A binder to a mostly helical surface must cover exposed hydrocarbon while accommodating the polar and charged groups in between. Here that surface belongs to a WXG100 family type VII secretion target protein from Mycobacteroides, and the binder is a nanobody. Every structure and binding outcome described is computed rather than measured.

Target sequence: MIGTMTEIQWDMEAMRQTASILEGRADALRTKGASESGIATLVVTDITALAGRWRGPMADEITKHAEKISQAGSVSAETLDKLVAVYRSTADECDATEQQNGGFFV

Starting nanobody: EVQLQASGGGLVQAGGSLRLSCAASRSISSFLRMGWYRQAPGKQRELVASILLFGFTNYPDSVKGRFAISRDNAENTVYLQMNSLKPEDTAVYYCNTKDFGGREFWGQGTQVTVSS

Predicted complex (target, then binder):
Amino acid sequence: MIGTMTEIQWDMEAMRQTASILEGRADALRTKGASESGIATLVVTDITALAGRWRGPMADEITKHAEKISQAGSVSAETLDKLVAVYRSTADECDATEQQNGGFFV
Amino acid sequence: EVQLQASGGGLVQAGGSLRLSCAASRSISSFLRMGWYRQAPGKQRELVASILLFGFTNYPDSVKGRFAISRDNAENTVYLQMNSLKPEDTAVYYCNTKDFGGREFWGQGTQVTVSS
């Protein structure tokens, strides 16, 4: 079944919202004395919740992010910065690809 | 600073396959995003495939199911496997990378020509 415009837009917004949450977690590591192990627990929860909102290969990739952090038992601010950039770029590229396909405006 | 060398283009019959390669002068695991674009004469450059750090891939509908992007971090190379080629796939293909600072780097183009 092909997703509706609203479903595609909602998924991208959930990914952007998660990126903003992870950005705040990185700030907590840098400026608020949070521990990498304490933040890792929170980040695993955040990413697992995001994975539950997706289907198919994208959900599988998001789940892998949470699994790697859980296995490591810690996460650095630098790793969170990279995840934020990846999640934001993924959402932006989905928007750009949909514009290139012309599906939502035509 | 970052050099990208694209290769593997050529002339192929419709229904055929080609594999493009893009070799980078720096570790590709340091980039946020790598991708392939194409531009046919008189048309705007369009995305063909992208791959992000952590394995996310993206394709427009025009090539989905026919093209596959992949990377080999040990060889610092990104590939585009193009199957079931059509005359409308005829274009100059460019590889591109974006780092985490937002800087983009472009390779020289490689011509792909699909004859009917």

Numbering is sequential along each chain, not an antibody scheme. All replacements are in the binder.

## Round 1: positions 55 and 56

The replacements, both in CDR2, are G to T at position 55 and F to L at position 56. G55 grazes target E61, while F56 lies among target M15, M58, E61, I62, V86 and T90.

Predicted affinity is lower, and no reliable pose emerges. Lost glycine flexibility or reduced nonpolar contact could be responsible.

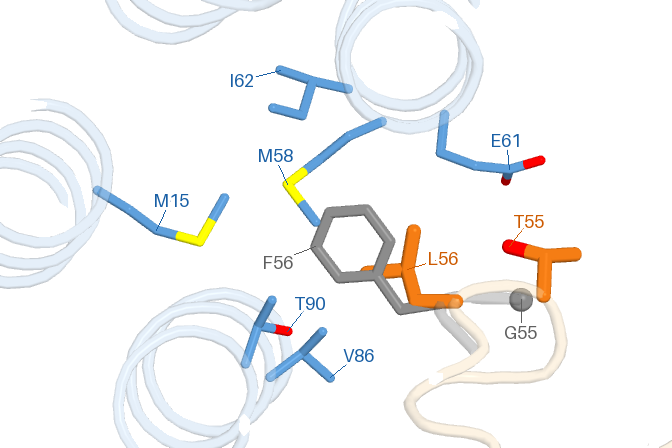
G55T and F56L overlaid on the earlier pose near target M58, E61 and V86, with old side chains gray, new ones orange and target residues blue. Only one of the repeated predictions is pictured each time, with dashes for its possible hydrogen bonds; the text counts only contacts that most of the models share.

## Round 2: positions 50 and 59

Also in CDR2, S to A at position 50 accompanies Y to L at position 59. S50 hydrogen-bonds to target E93, and Y59 brushes target T97.

The variant is a poorer predicted binder, with uncertain placement. Losing the serine hydroxyl may matter, though its effect is not isolated.

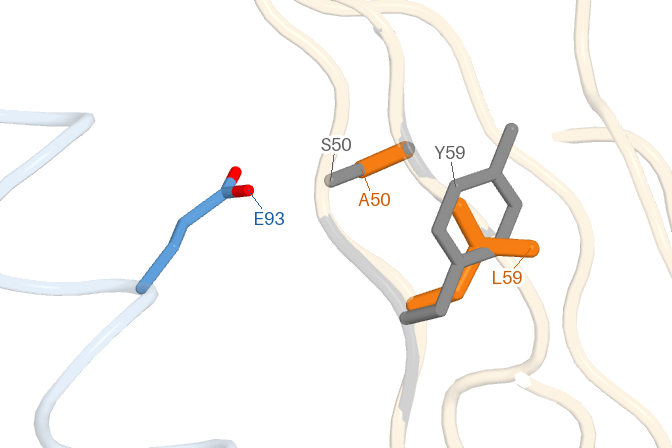
S50A and Y59L overlaid on the earlier pose, with target E93.

## Round 3: positions 32, 52 and 100

Each loop changes: L to N at position 32 (CDR1), L to Q at position 52 (CDR2) and F to L at position 100 (CDR3). On the target, L32 contacts A85 and V86, L52 contacts V86 and S89, and F100 contacts K82 and A85.

A predicted loss follows, without a dependable pose. Amides may be poor cover for this nonpolar patch.

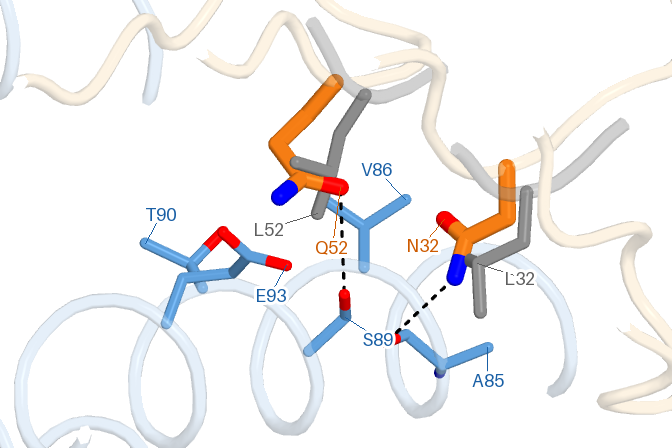
L32N and L52Q beside target A85, V86 and S89.

## Round 4: position 50

S to L at position 50 replaces the hydroxyl that bonds to target E93.

Predicted affinity is lower, and the binding geometry is uncertain. Leucine's side chain cannot hydrogen-bond and probably crowds the carboxylate.

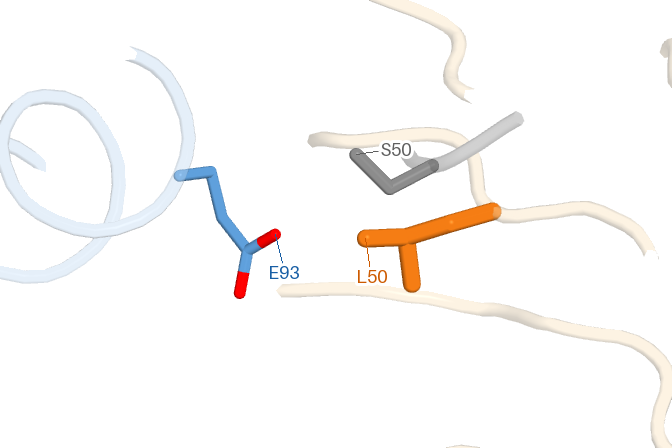
S50L beside target E93.

## Round 5: position 58

The replacement is N to Y at position 58, in CDR2. N58 hydrogen-bonds to the backbone of target E93, and both touches and bonds to target T97.

This is a poorer predicted binder that cannot be placed reliably. A compact amide probably fits these partners better than a long aromatic group.

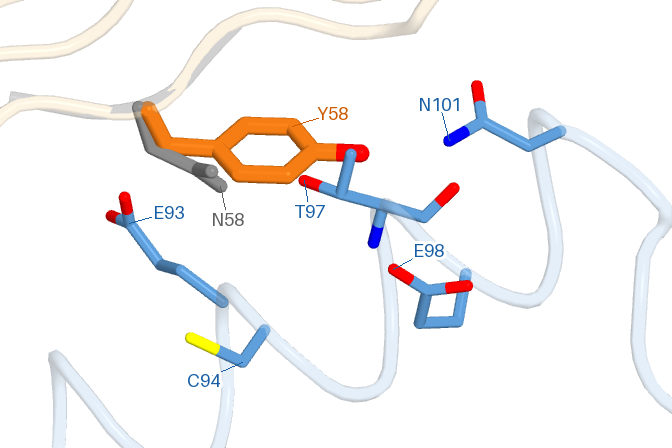
N58Y overlaid on the earlier pose near target E93, C94 and T97.

## Round 6: positions 32, 52 and 100

L to H at position 32, L to Q at position 52 and F to T at position 100 alter the residues covering target K82, A85, V86 and S89.

The result is a predicted loss, so the starting nanobody remains the best design so far. No trustworthy pose emerges, but reduced hydrophobic cover is a plausible cause.

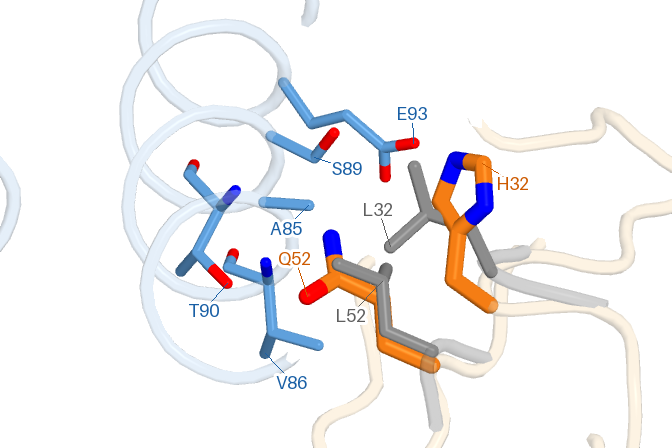
L32H and L52Q overlaid on the earlier pose near target A85, V86 and S89.

## Round 7: positions 52 and 53

L to H at position 52 comes with L to P at position 53. L52 rests against target V86 and S89, and L53 against target K82.

Predicted affinity is much higher, and both replacements are kept. H52 hydrogen-bonds to target S89 and contacts it and E93. P53 and binder F100 now reach target V86, while binder F54 leaves target K82. Histidine's combination of packing and hydrogen bonding may help, as may proline's stiffening of the loop, but their contributions cannot be separated.

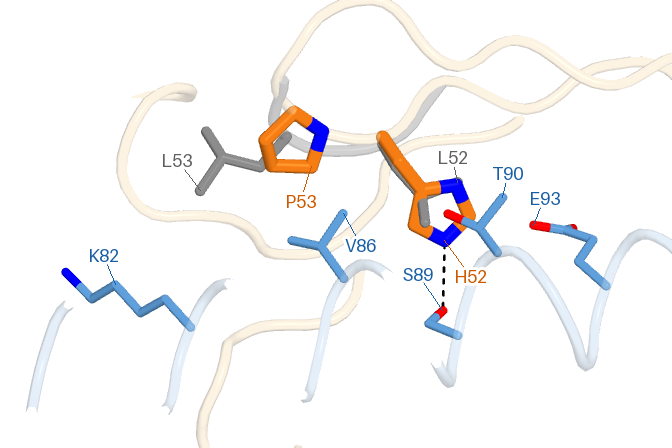
L52H and L53P with target K82, V86, S89 and E93.

## Round 8: positions 33 and 58

This round pairs R to K at position 33, in CDR1, with N to F at position 58. R33 forms a salt bridge with target E93, and N58 bonds to that residue's backbone and to target T97.

The pair gives a predicted loss. K33 keeps the bridge, while F58 lies against target T90, E93 and C94 without hydrogen bonds. The new packing may not repay the lost polar contacts.

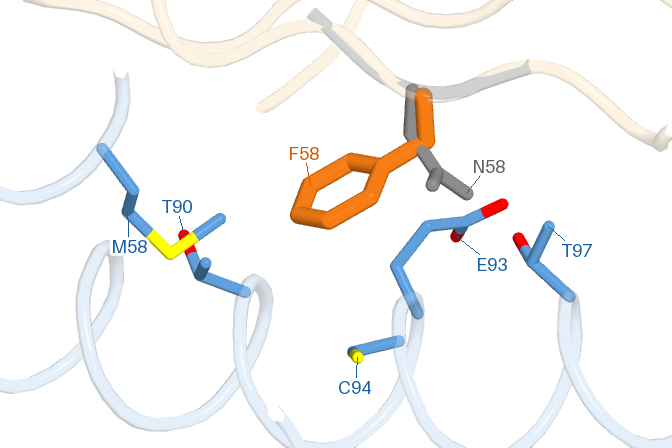
N58F among target T90, E93, C94 and T97.

## Round 9: position 54

F to Y at position 54 adds a hydroxyl to the CDR2 ring touching target H65, L83 and V86.

The variant is a better predicted binder and becomes the best design so far. Y54 has the same neighbours, and binder N58 loses its bond to the target E93 backbone, so contacts do not explain the gain.

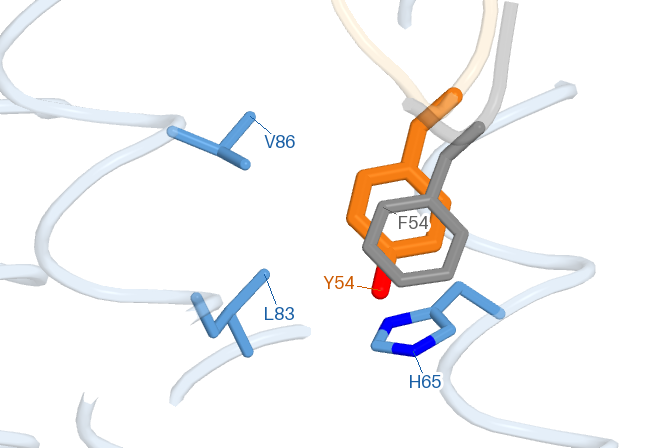
F54Y against target H65, L83 and V86.

## Round 10: positions 59 and 100

Y to E at position 59 joins F to V at position 100. Y59 only skims target T97 and N101, whereas F100 covers target K82, A85 and V86.

The predicted loss is large, and the pose is unresolved. Valine may be too short for the patch, and added negative charge may suit this acidic target poorly.

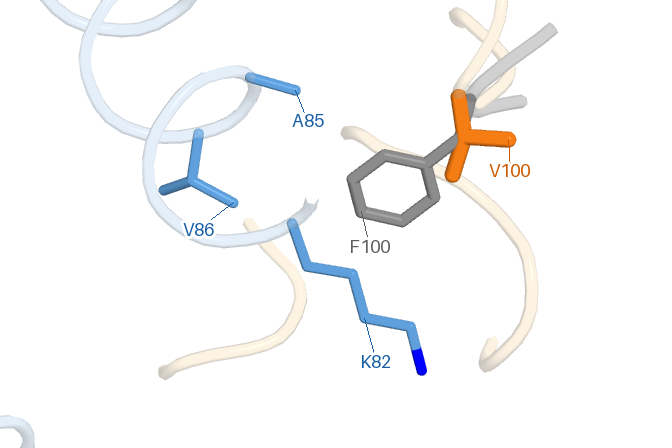
F100V with target K82, A85 and V86.

## Round 11: positions 53, 56 and 57

CDR2 receives P to L at position 53, F to L at position 56 and T to W at position 57. P53 touches target V86, F56 contacts target M15, W54, M58, I62, Y87 and T90, and T57 has no consistent partner.

Predicted affinity is higher, and all three carry forward. The restored L53 makes only glancing contact. L56 sits among target M15, M58, H65, V86, Y87 and T90, and W57 reaches target P57 and M58. Binder Y54 gains a backbone hydrogen bond with target H65 and contact with K82. Binder H52 trades target E93 for V86, which binder F100 leaves.

Tryptophan plausibly buries additional nonpolar surface, though no replacement is isolated. L56 also appears in the unsuccessful first round, suggesting that the surrounding residues matter.

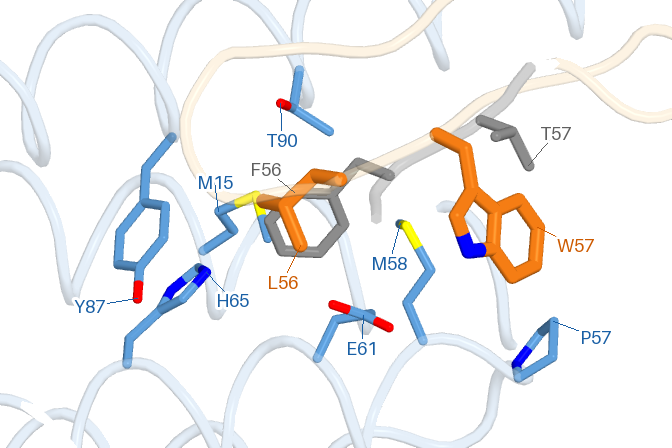
F56L and T57W near target M15, P57, M58 and Y87.

## Round 12: positions 32, 52 and 58

The replacements are L to M at position 32, H to T at position 52 and N to H at position 58. L32 covers target A85, V86 and S89. H52 contacts target V86, S89 and T90, hydrogen-bonding to S89, and N58 touches target C94 and bonds to T97.

This is a much poorer predicted binder. M32 and H58 preserve their predecessors' contacts, but T52 retains only target V86. Binder framework residues E46 and D61 also lose hydrogen bonds to target Q100 and N101, respectively. Removing H52 is a likely contributor.

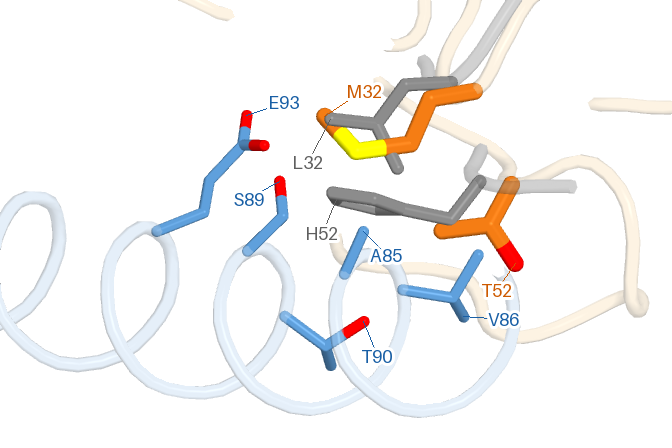
L32M and H52T beside target A85, V86, S89 and T90.

## Round 13: positions 32, 50 and 56

L to F at position 32, S to K at position 50 and L to I at position 56 come together. L32 covers the patch around target V86, S50 bonds to target E93, and L56 occupies the pocket around target M58 and Y87.

Predicted affinity is far lower, with no credible pose. Lysine complements glutamate in charge but may not fit in serine's space, and the other shape changes could also disturb packing.

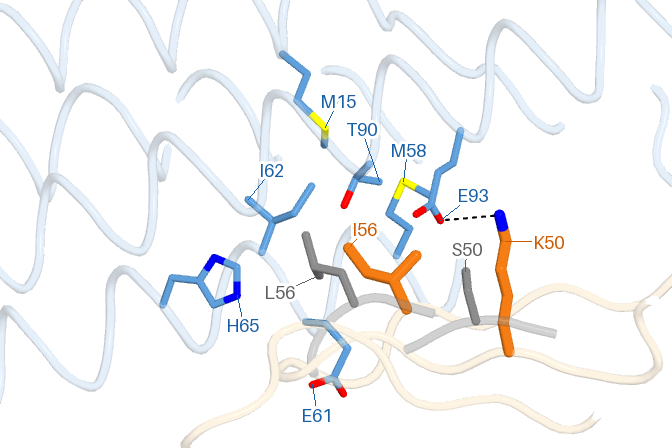
S50K and L56I with target M15, M58, T90 and E93.

## Round 14: position 54

Y to H at position 54 changes the ring lying against target H65, K82, L83 and V86.

A large predicted loss results. H54 keeps the backbone hydrogen bond with target H65 but loses K82 and V86, and binder H52 also leaves target V86. The smaller, more polar ring apparently covers too little surface.

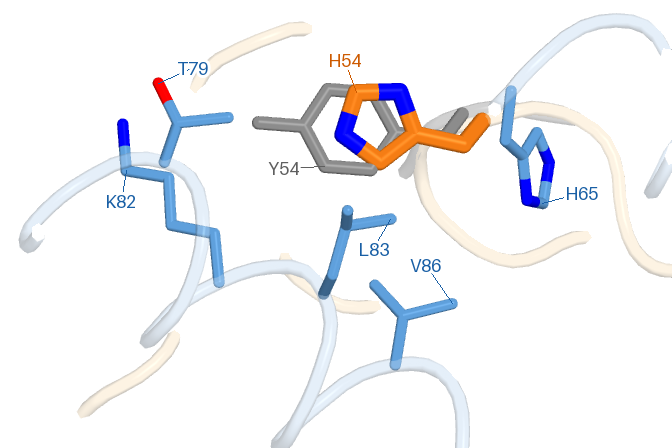
Y54H among target H65, K82, L83 and V86.

## Round 15: positions 33 and 100

R to S at position 33 accompanies F to Y at position 100. R33 pairs with target E93, and F100 rests on target K82 and A85.

Predicted affinity is lower. Y100 keeps both contacts, while S33 has no lasting partner, making the missing salt bridge the likelier cause.

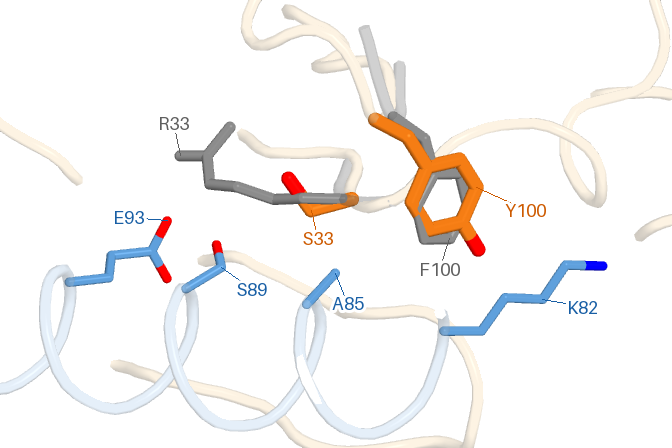
R33S and F100Y with target K82, A85 and E93.

## Round 16: positions 50, 55 and 56

This round combines S to A at position 50, G to E at position 55 and L to E at position 56. S50 bonds to target E93, G55 grazes target E61, and L56 fills the pocket around target M58.

The variant is a far poorer predicted binder, and its placement is uncertain. Charge in a nonpolar pocket, repulsion from target E61 and the missing hydroxyl could all contribute.

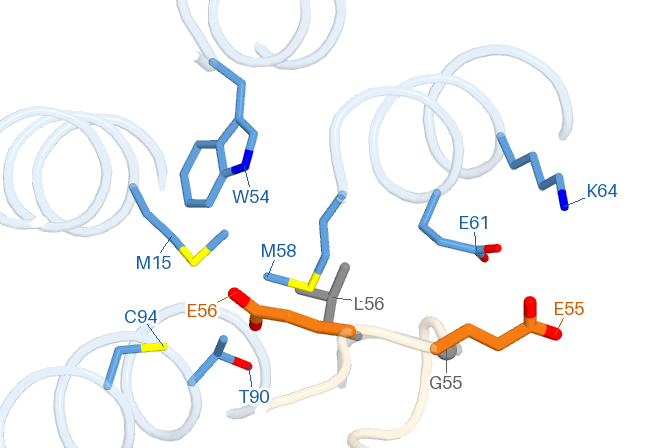
G55E and L56E overlaid on the earlier pose near target M15, M58 and E61.

## Round 17: position 56

L to I at position 56 moves a branch in the side chain contacting target M15, M58, H65, V86, Y87 and T90.

The outcome is a predicted loss. I56 keeps the other partners but loses target M15 and V86, suggesting that branching nearer the backbone fills this pocket less well.

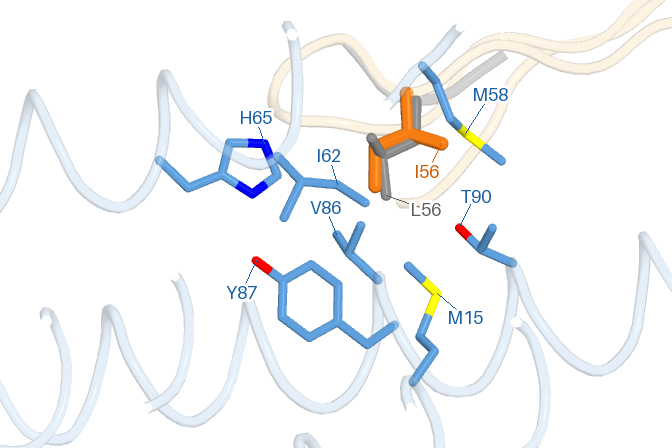
L56I among target M15, M58, H65, V86 and Y87.

## The resulting design

The best design overall comes from round 11 and is a far better predicted binder than the start. It differs by H52, Y54, L56 and W57, all in CDR2, and its interface is modelled with confidence.

Final nanobody: EVQLQASGGGLVQAGGSLRLSCAASRSISSFLRMGWYRQAPGKQRELVASIHLYGLWNYPDSVKGRFAISRDNAENTVYLQMNSLKPEDTAVYYCNTKDFGGREFWGQGTQVTVSS

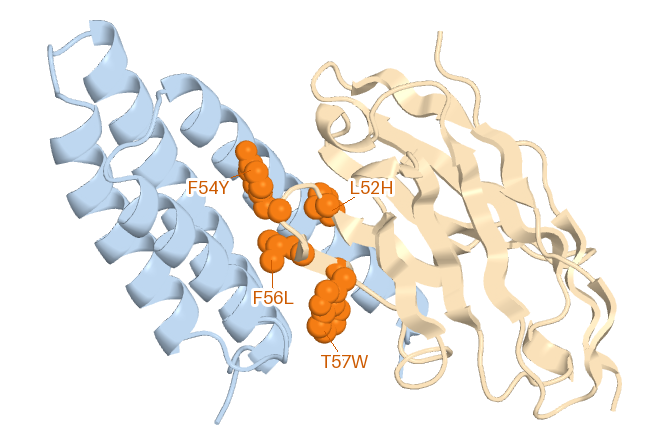
The final complex, with the target pale blue, the binder pale orange and side chains differing from the start as orange spheres.

The predictions favor a largely nonpolar CDR2 core. At binder position 54, tyrosine outperforms phenylalanine and especially histidine. At 56, leucine suits the pocket around target M15 and M58 better than isoleucine. W57 over target P57 and H52 bonded to target S89 are also favored, though only within combined replacements. Binder L32 and F100 cover the patch around target A85.

Around this core, the predictions favor keeping polar partners: binder R33 and S50 for target E93, N58 for target T97, and framework E46 and D61 for target Q100 and N101. They disfavor bulky residues at binder positions 50 and 58. Combined replacements also caution against acidic residues at 55 and 56, polar ones at 32 and smaller ones at 100.